# Reading an antibody interface on a Roadblock/LC7 protein

The target is a Roadblock/LC7 domain-containing protein from a Halobacteriales archaeon: MPISSTPEGPPLDDLIGTCRAIIGDNLRSITYFTESSHTQIYLRSDLDQDADLAGFTDLESRGLAGAPIAYRGSELGNYLYTIRAFEFGYLLRVLKNNQGVFITTDNITLQDFSEAYLAIKQILI

The starting binder is an antibody Fv with heavy and light variable domains: VH: QVQLVESGPGRVKPSQTLSLTCTVSGDSVFGSGYSLNWIRQPAGKELEWIGRILYSGYKSYNPSLKSRVTISVDRSKNEFSLTLNSVTAADTAVYFCGRFSLRGDSDYWGQGTLVTVSS VL: AIQMTQSPSTLSASVGDRVTITCRASQDVENDLAWYQQKPGKAPKLLIYDASNLASGVPTRFSGSGSGTEFTLTISSLQPDDFASYYCQQRGRYSTFGRGTKVEIK

Co-folded model of the target and the binder:
């Protein structure tokens, strides 16, 4: 008897709910990616279709394992996450194994970034 | 200083529901950057993680127990709870509650409570 | 689910010995691995987090190394207080523990 099998992946609705709980209405978008694919799983309703996607995906999805390995055990400790600041917002990039998430935001605090990172890391496999 | 204390019945009959409560003192039951966990250990055997809940409400459960387990939080009583349905003798263990930092550098554990499943 | 293979299951040693315990993960867990010490009737005590970081209050004779799938806990000079069971834990979405290593007096 075949067993129904959905390959285990991150619970994408829980990523949305978690980021929404921490960041609120300043959350712009969430994009989940692997080495070979990406999916925008959340976009704030006031933004144009596909906002915060094509301009970021190629750069952010490159070298999924690179930063965690390249900076392992540095003088600053282990790599945690990347924040990029833009004129009108921010991007937080979180990597785990062969997958990642980048979120885009309006103004939020460094504490909010840290809390989002820690929670997203717990959801990613 | 943060302290966790498990409470509940020491004996549960087979097929019934095991219910435990962890009371947190010295801090709120939820703090930013922590998870609330349940872990068990049968006598002389390995530690088994049961599940956790994050501040956001995100829950994850050990896949082998997921169909029978629920973790909940009562912030007004500064407590969190474990419910395990349809218990058997295999569920006899010492049960620990834990509040673990998500950074991984700090764990608070209860002392553990023995739950025996027997007629 | 990620399997953690811990070896040896039991280790006999004398005070002053260098003790090495290993854990192998069934898939890459990066550095998301912890080591615990447990004495009978007590809750586990965190020794090492993120594979190599010493937890607060833990003696410097304890050290951890490794990343990815292979991890090692080392006690450089075993002390009487170190006779206990030791567990590795991978700390992903579904946490799993190794089966433990009991360090006994020879």
């Amino acid at each position: 008897m075949p067993i129904s099998s959905t390959p285990e992946g991150p619970p994408l609705d829980d990523l949305i709910g978690t980021c929404r709980a921490i960041i609120g209405d300043n959350l712009r978008s969430i994009t989940y990616f692997t080495e070979s694919s990406h999916t925008q799983i959340y976009l704030r309703s006031d933004l144009d279709q596909d906002a915060d996607l094509a301009g970021f995906t190629d750069l952010e999805s490159r070298g999924l394992a690179g930063a965690p390995i390249a900076y392992r055990g540095s003088e600053l400790g282990n790599y945690l996450y990347t924040i990029r600041a833009f004129e009108f917002g921010y991007l937080l990039r979180v990597l785990k194994n062969n997958q990642g998430v980048f979120i885009t935001t309006d103004n939020i605090t460094l504490q909010d970034f840290s809390e989002a990172y820690l929670a997203i890391k717990q959801i990613l496999i | 200083q943060v302290q966790l204390v498990e409470s509940g019945p020491g004996r549960v009959k087979p097929s019934q529901t095991l219910s435990l409560t962890c009371t947190v003192s010295g801090d709120s039951v939820f703090g930013s950057g922590y998870s609330l966990n349940w872990i068990r250990q049968p006598a002389g055997k390995e530690l088994e993680w049961i599940g956790r809940i994050l501040y956001s409400g995100y829950k994850s459960y050990n896949p082998s127990l997921k169909s029978r387990v629920t973790i909940s939080v009562d912030r007004s009583k500064n407590e969190f709870s474990l419910t395990l349905n349809s218990v058997t003798a295999a569920d006899t263990a010492v049960y620990f509650c834990g509040r673990f930092s998500l950074r991984g550098d700090s764990d608070y554990w209860g002392q553990g409570t023995l739950v025996t499943v027997s007629s | 689910a990620i399997q953690m293979t811990q070896s040896p299951s039991t280790l006999s040693a004398s005070v002053g010995d260098r003790v090495t315990i290993t854990c192998r993960a069934s898939q890459d867990v990066e550095n998301d691995l912890a080591w615990y010490q447990q004495k009978p009737g007590k809750a586990p005590k965190l020794l090492i987090y993120d594979a190599s970081n010493l937890a607060s209050g833990v003696p410097t004779r304890f050290s951890g190394s490794g990343s990815g799938t292979e991890f090692t806990l080392t006690i450089s000079s075993l002390q009487p207080d170190d006779f206990a069971s030791y567990y590795c834990q991978q700390r992903g979405r579904y946490s799993t523990f190794g089966r433990g290593t009991k360090v006994e007096i020879k």

The site is largely helical. One stretch of the target presents Asp14, Thr18 and Ile22, and another presents Ser114, Glu115, Leu118, Ala119, Lys121, Gln122 and Ile123. A strand adds Lys96, and loops add Pro11, Arg72, Asn78, Asn97 and Ile125.

All structures and outcomes here come from computation rather than experiment. Numbering runs sequentially along each chain. Binder residues are marked heavy or light, and unmarked residues belong to the target. Each variant is built on the best design so far, called the reference, and compared with it. The first reference is the starting design, which cannot be placed reliably on the target.

## Light D32E and R93Y

Which is predicted to bind more tightly, the variant with light D32E and R93Y or the reference? The reference is. The substitutions lengthen an acid in CDR-L1 and exchange a positive charge for an aromatic ring in CDR-L3. Neither design has a dependable pose, so contacts cannot explain the result.

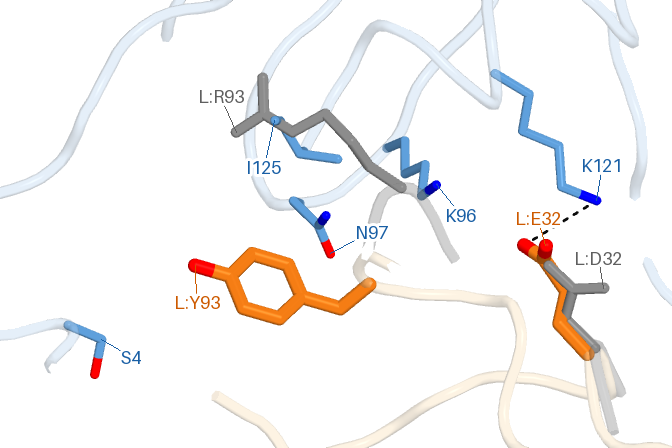
Light D32E and R93Y near Lys96, Lys121 and Ile125, with the old binder laid onto the new pose, old side chains gray, new ones orange and target residues blue. Throughout, dashed lines are the polar contacts of just the one model drawn; the description keeps to bonds found in a majority of the models.

## Heavy R52Y

Following heavy R52Y, how does the binder compare with the reference? It is predicted to bind far better. A credible pose emerges, in which heavy Tyr52 of CDR-H2 rests against Gln122 and hydrogen-bonds to it. A fairly rigid ring with a polar tip plausibly suits this neutral residue better than a flexible, charged arginine. The substitution is carried forward.

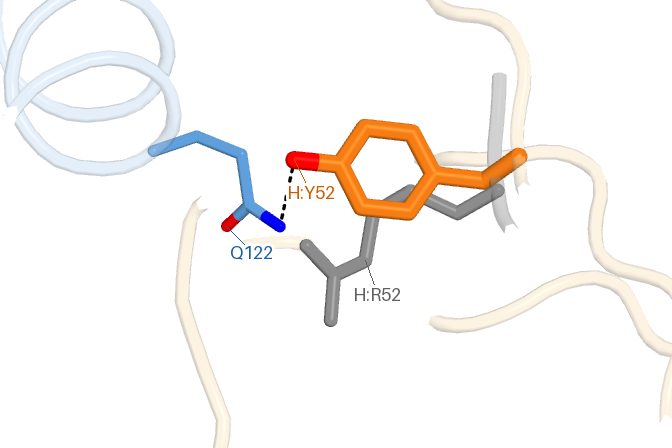
Heavy R52Y beside Gln122.

## Light D32Y

Would we anticipate weaker binding from light D32Y? Yes, much weaker binding is predicted. Light Asp32 forms salt bridges with Lys96 and Lys121, whereas the tyrosine hydrogen-bonds to Gln122. A compact acid seems better suited to this basic patch than a bulky neutral ring, and the aspartate stays.

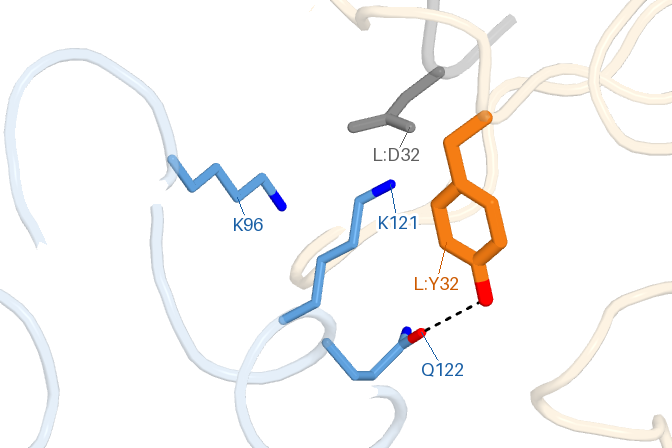
Light D32Y with Lys96, Lys121 and Gln122.

## Light R93I

In which direction does light R93I shift predicted affinity? Sharply downward. Light Arg93 lies against Pro11 and Ile125, hydrogen-bonds to the backbone of Gly9, and shares a backbone-to-backbone hydrogen bond with Gln122. With isoleucine, the binder has no reliable placement. The branched hydrocarbon probably lacks the reach and polar tip useful here.

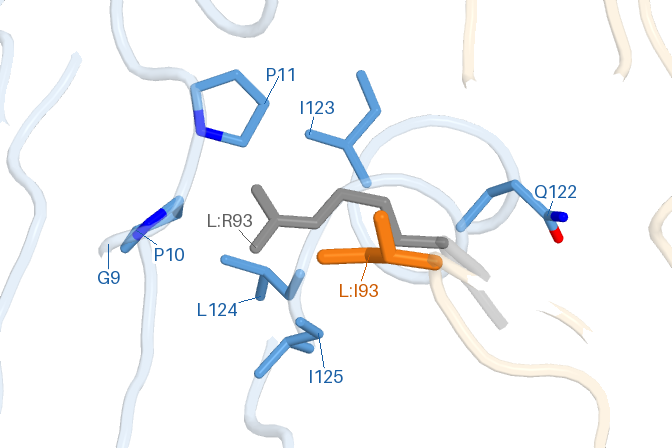
Light R93I laid onto the earlier design's pose, near Gly9, Pro11, Gln122 and Ile125.

## Heavy L102Y

Is predicted binding lost with heavy L102Y? Yes, it declines steeply in the model. Heavy Leu102 in CDR-H3 nestles against Leu118 and Gln122, while the tyrosine variant yields no trustworthy pose. The ring may be the wrong shape for this spot on the helix.

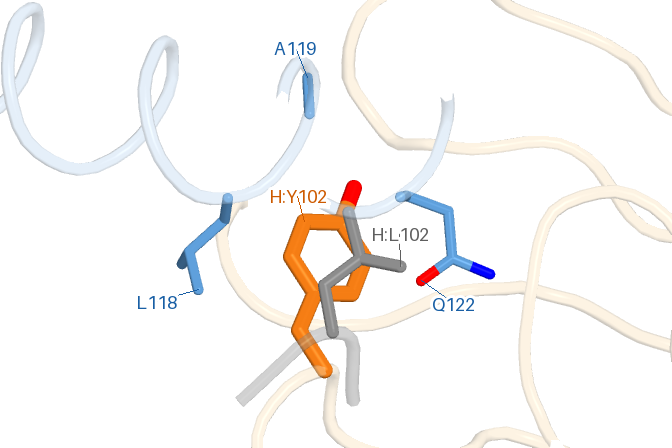
Heavy L102Y with Leu118, Ala119 and Gln122.

## Heavy Y58S and light N31Y

What do heavy Y58S and light N31Y do to predicted affinity? They raise it. Heavy Tyr58 touches Pro11, Asp14 and Ile123, and the smaller serine stays against Asp14 while adding a hydrogen bond to it. Light Asn31 only grazes Asn78, whereas the tyrosine leans on it.

Elsewhere, heavy Tyr52 gains a hydrogen bond to the Gln122 backbone and heavy Leu54 reaches Ile123, suggesting that CDR-H2 settles more closely. Both substitutions are kept, though neither can take sole credit.

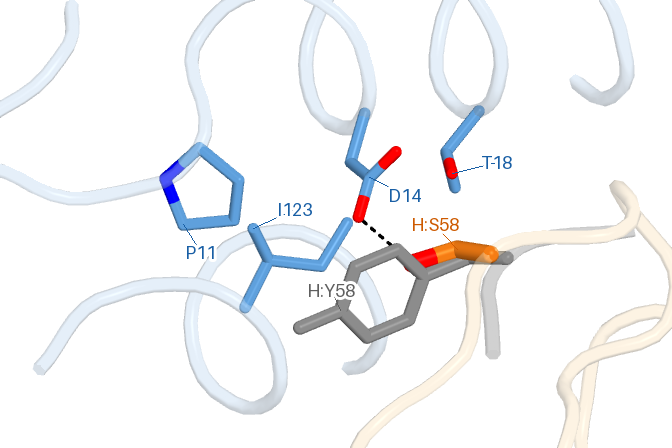
Heavy Y58S among Pro11, Asp14, Thr18 and Ile123.

## Heavy L102T

Between the heavy L102T variant and the reference, which is expected to bind more tightly? The reference, by a wide margin. Leucine covers Leu118 and Gln122, but with threonine the model cannot place the binder with confidence. A shorter, more polar side chain probably cannot supply the same packing.

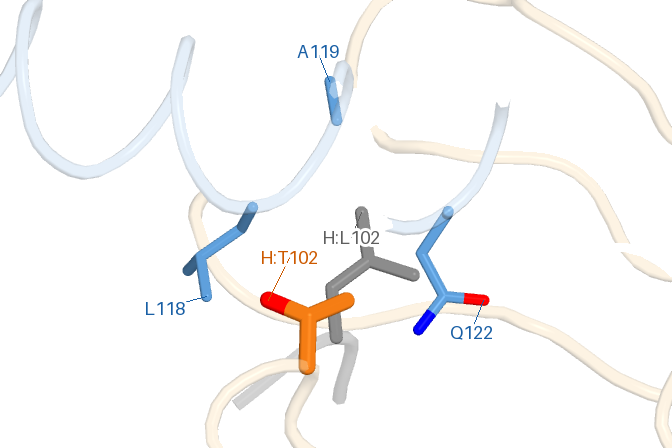
Heavy L102T facing Leu118, Ala119 and Gln122.

## Heavy Y52R and S58Y

Following heavy Y52R and S58Y, which restore two starting residues, how does the binder fare? It is predicted to bind far worse than the reference. Heavy Arg52 hydrogen-bonds to Gln122 but lacks the ring's packing, and heavy Tyr58 regains Pro11 and Ile123 while giving up the hydrogen bond to Asp14.

Heavy Leu54 also leaves Gln122 and Ile123, and heavy Ser32 leaves Ile22, although light Asp32 gains a salt bridge to Lys96. Light Tyr31 is still present, so it cannot sustain the improvement alone.

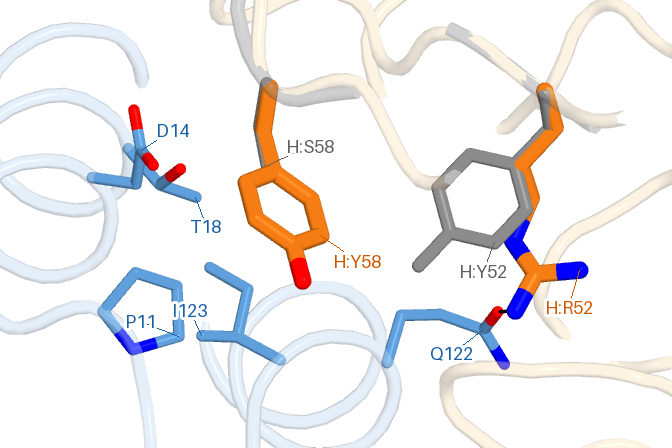
Heavy Y52R and S58Y with Pro11, Asp14, Gln122 and Ile123.

## Heavy L54I

Should we expect heavy L54I to bind less well than the reference? No, better binding is predicted. Leucine contacts Gln122 and Ile123, whereas isoleucine sits on Ala119. Heavy Tyr55 now meets Glu115 and hydrogen-bonds to its backbone, and heavy Ser58 reaches Ile123.

Moving the side-chain branch may seat CDR-H2 better along the helix. There are costs: heavy Ser32 loses Ile22, light Asp32 its salt bridge to Lys121, and light Arg93 its backbone bond to Gln122. This variant becomes the reference.

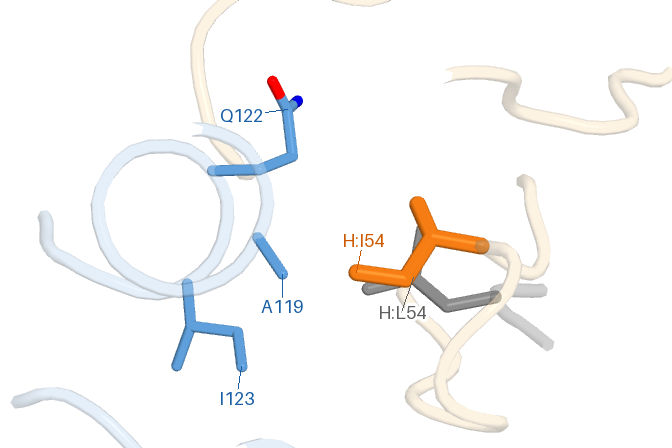
Heavy L54I beside Ala119, Gln122 and Ile123.

## Heavy R103W

Which way does heavy R103W move predicted affinity? Neither way; it is about unchanged. Heavy Arg103 hydrogen-bonds to Ser114 and touches Leu118. Tryptophan drops that bond but spreads over Leu80, Ser114, Tyr117 and Leu118, while light Asp32 regains Lys121. Broader packing may simply offset the lost polar contact, and the arginine stays.

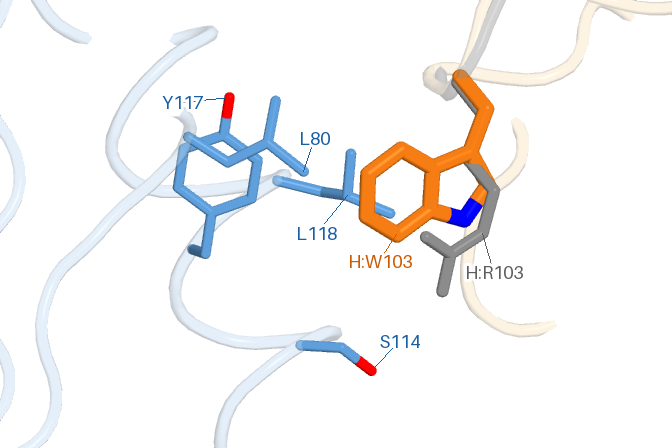
Heavy R103W with Leu80, Ser114, Tyr117 and Leu118.

## Heavy L102I

Does heavy L102I cost any binding? Yes, a great deal, according to the prediction. Leucine lies against Leu118 and Gln122, yet even its isomer leaves the pose uncertain. Taken with tyrosine and threonine, this suggests that the position depends on leucine's particular shape, beyond hydrophobicity or size.

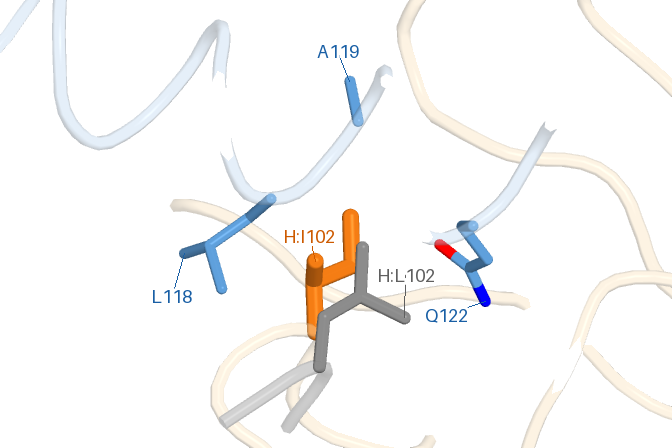
Heavy L102I near Leu118, Ala119 and Gln122.

## Light R93S

What does light R93S do to computed affinity? It lowers it greatly. In the current reference, light Arg93 rests on Pro11 and Ile123 and forms a salt bridge with Asp14. Serine touches only Ile125, and the pose shifts.

Light Tyr31 gains a hydrogen bond to the Tyr79 backbone and light Asp32 pairs with Lys121, but heavy Ile54 and heavy Tyr55 leave Ala119 and Glu115. The long arginine may help orient the whole Fv.

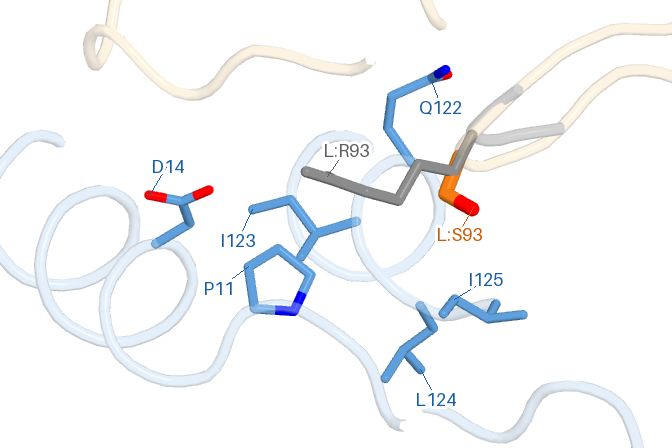
Light R93S among Pro11, Asp14, Ile123 and Ile125.

## Light G92H

Compare the light G92H variant with the reference: which is modelled as the tighter binder? The reference, by far. Light Gly92 hydrogen-bonds through its backbone to Gln122. The histidine's backbone bonds to Lys96 instead, and the residue lies against Lys96 and Asn97 in a shifted pose.

Salt bridges form from light Asp28 to Arg72 and from light Asp32 to Lys121, but the heavy chain loses contacts with Glu115 and Ala119. Glycine's small size or backbone freedom probably lets both chains sit well at once.

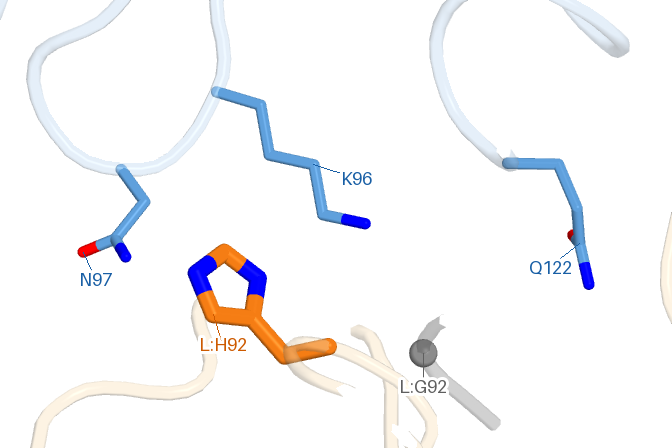
Light G92H with Lys96, Asn97 and Gln122.

## Light R93L

After light R93L, how does the binder measure up? It is predicted to bind worse than the reference. Leucine keeps Pro11, trades Ile123 for Ile125 and makes a backbone hydrogen bond with Gln122, but cannot form a salt bridge with Asp14. Light Asp32 recovers Lys121, while heavy Ser58 loses Ile123. Nonpolar packing seems to replace only part of what arginine offers.

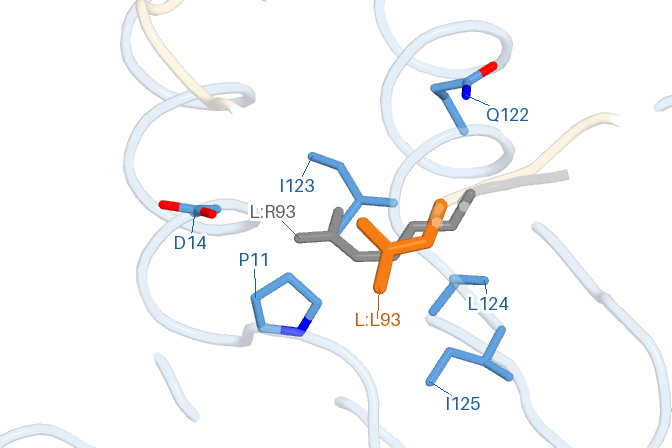
Light R93L near Pro11, Asp14, Gln122, Ile123 and Ile125.

## Heavy S32R and G33T

Would we anticipate weaker binding with heavy S32R and G33T in CDR-H1? No, comparable binding is predicted. Heavy Ser32 hydrogen-bonds to Glu115, and arginine turns this into salt bridges with Asp112 and Glu115. Heavy Gly33 merely brushes Leu118, whereas threonine presses on Glu115 and Leu118.

The light chain regains bonds to Lys121 and Gln122, but heavy Ile54 trades Ala119 for Ile123, and heavy Tyr55 loses Ile22 and its bond to the Glu115 backbone. Gains and losses apparently cancel, and neither substitution is kept.

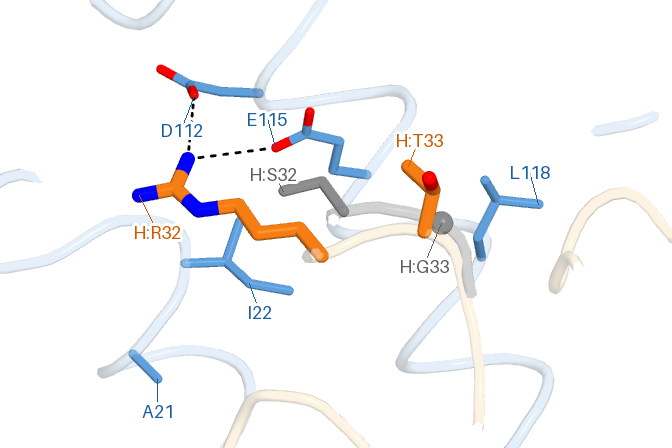
Heavy S32R and G33T with Ile22, Asp112, Glu115 and Leu118.

## Heavy I54F

In which direction does heavy I54F shift predicted affinity? Downward. Where isoleucine touches Ala119, phenylalanine also reaches Thr18, Gln122 and Ile123, and the light chain recovers bonds to Lys121 and Gln122. However, heavy Tyr55 leaves Glu115 and heavy Ser58 leaves Ile123. The larger ring may win its contacts at its neighbours' expense, and isoleucine stays.

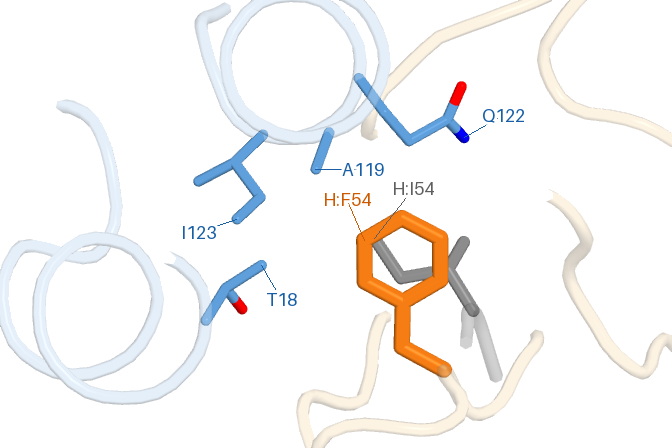
Heavy I54F among Thr18, Ala119, Gln122 and Ile123.

## What this target wants

The best design carries heavy R52Y, L54I and Y58S with light N31Y: VH: QVQLVESGPGRVKPSQTLSLTCTVSGDSVFGSGYSLNWIRQPAGKELEWIGYIIYSGSKSYNPSLKSRVTISVDRSKNEFSLTLNSVTAADTAVYFCGRFSLRGDSDYWGQGTLVTVSS VL: AIQMTQSPSTLSASVGDRVTITCRASQDVEYDLAWYQQKPGKAPKLLIYDASNLASGVPTRFSGSGSGTEFTLTISSLQPDDFASYYCQQRGRYSTFGRGTKVEIK

It is predicted to bind far better than the starting design, with moderate confidence in the modelled interface.

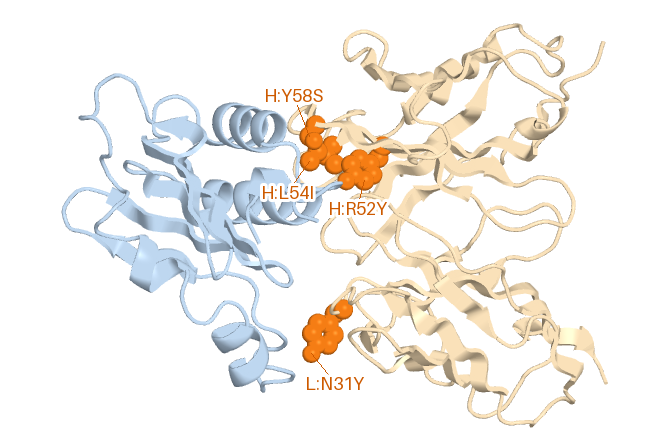
The whole final complex, with the target pale blue, the binder pale orange and side chains that differ from the start as orange spheres.

The predictions favor surrounding Gln122 with a tyrosine at heavy 52, a leucine at heavy 102, and backbone hydrogen bonds from light Arg91 and light Gly92. In CDR-H2, they favor isoleucine at heavy 54 against Ala119, alongside heavy Tyr55 on Ile22 and Glu115 and the small hydroxyl side chains of heavy Ser56 and heavy Ser58 at Thr18 and Asp14.

On the light chain, arginine is the preferred residue tried at 93, combining packing with a salt bridge to Asp14. Light Glu30 pairs with Lys121, and light Tyr31 now meets Arg72, though its own contribution is untested. Heavy 32, 33 and 103 accept the larger residues tried without a predicted gain.

The predictions argue against replacing heavy Leu102 or light Arg93, putting phenylalanine at heavy 54, or enlarging light Gly92 or light Asp32, even though the latter's salt bridges come and go. Above all, they favor side chains that fit while leaving their neighbours well seated, which added contacts alone do not guarantee.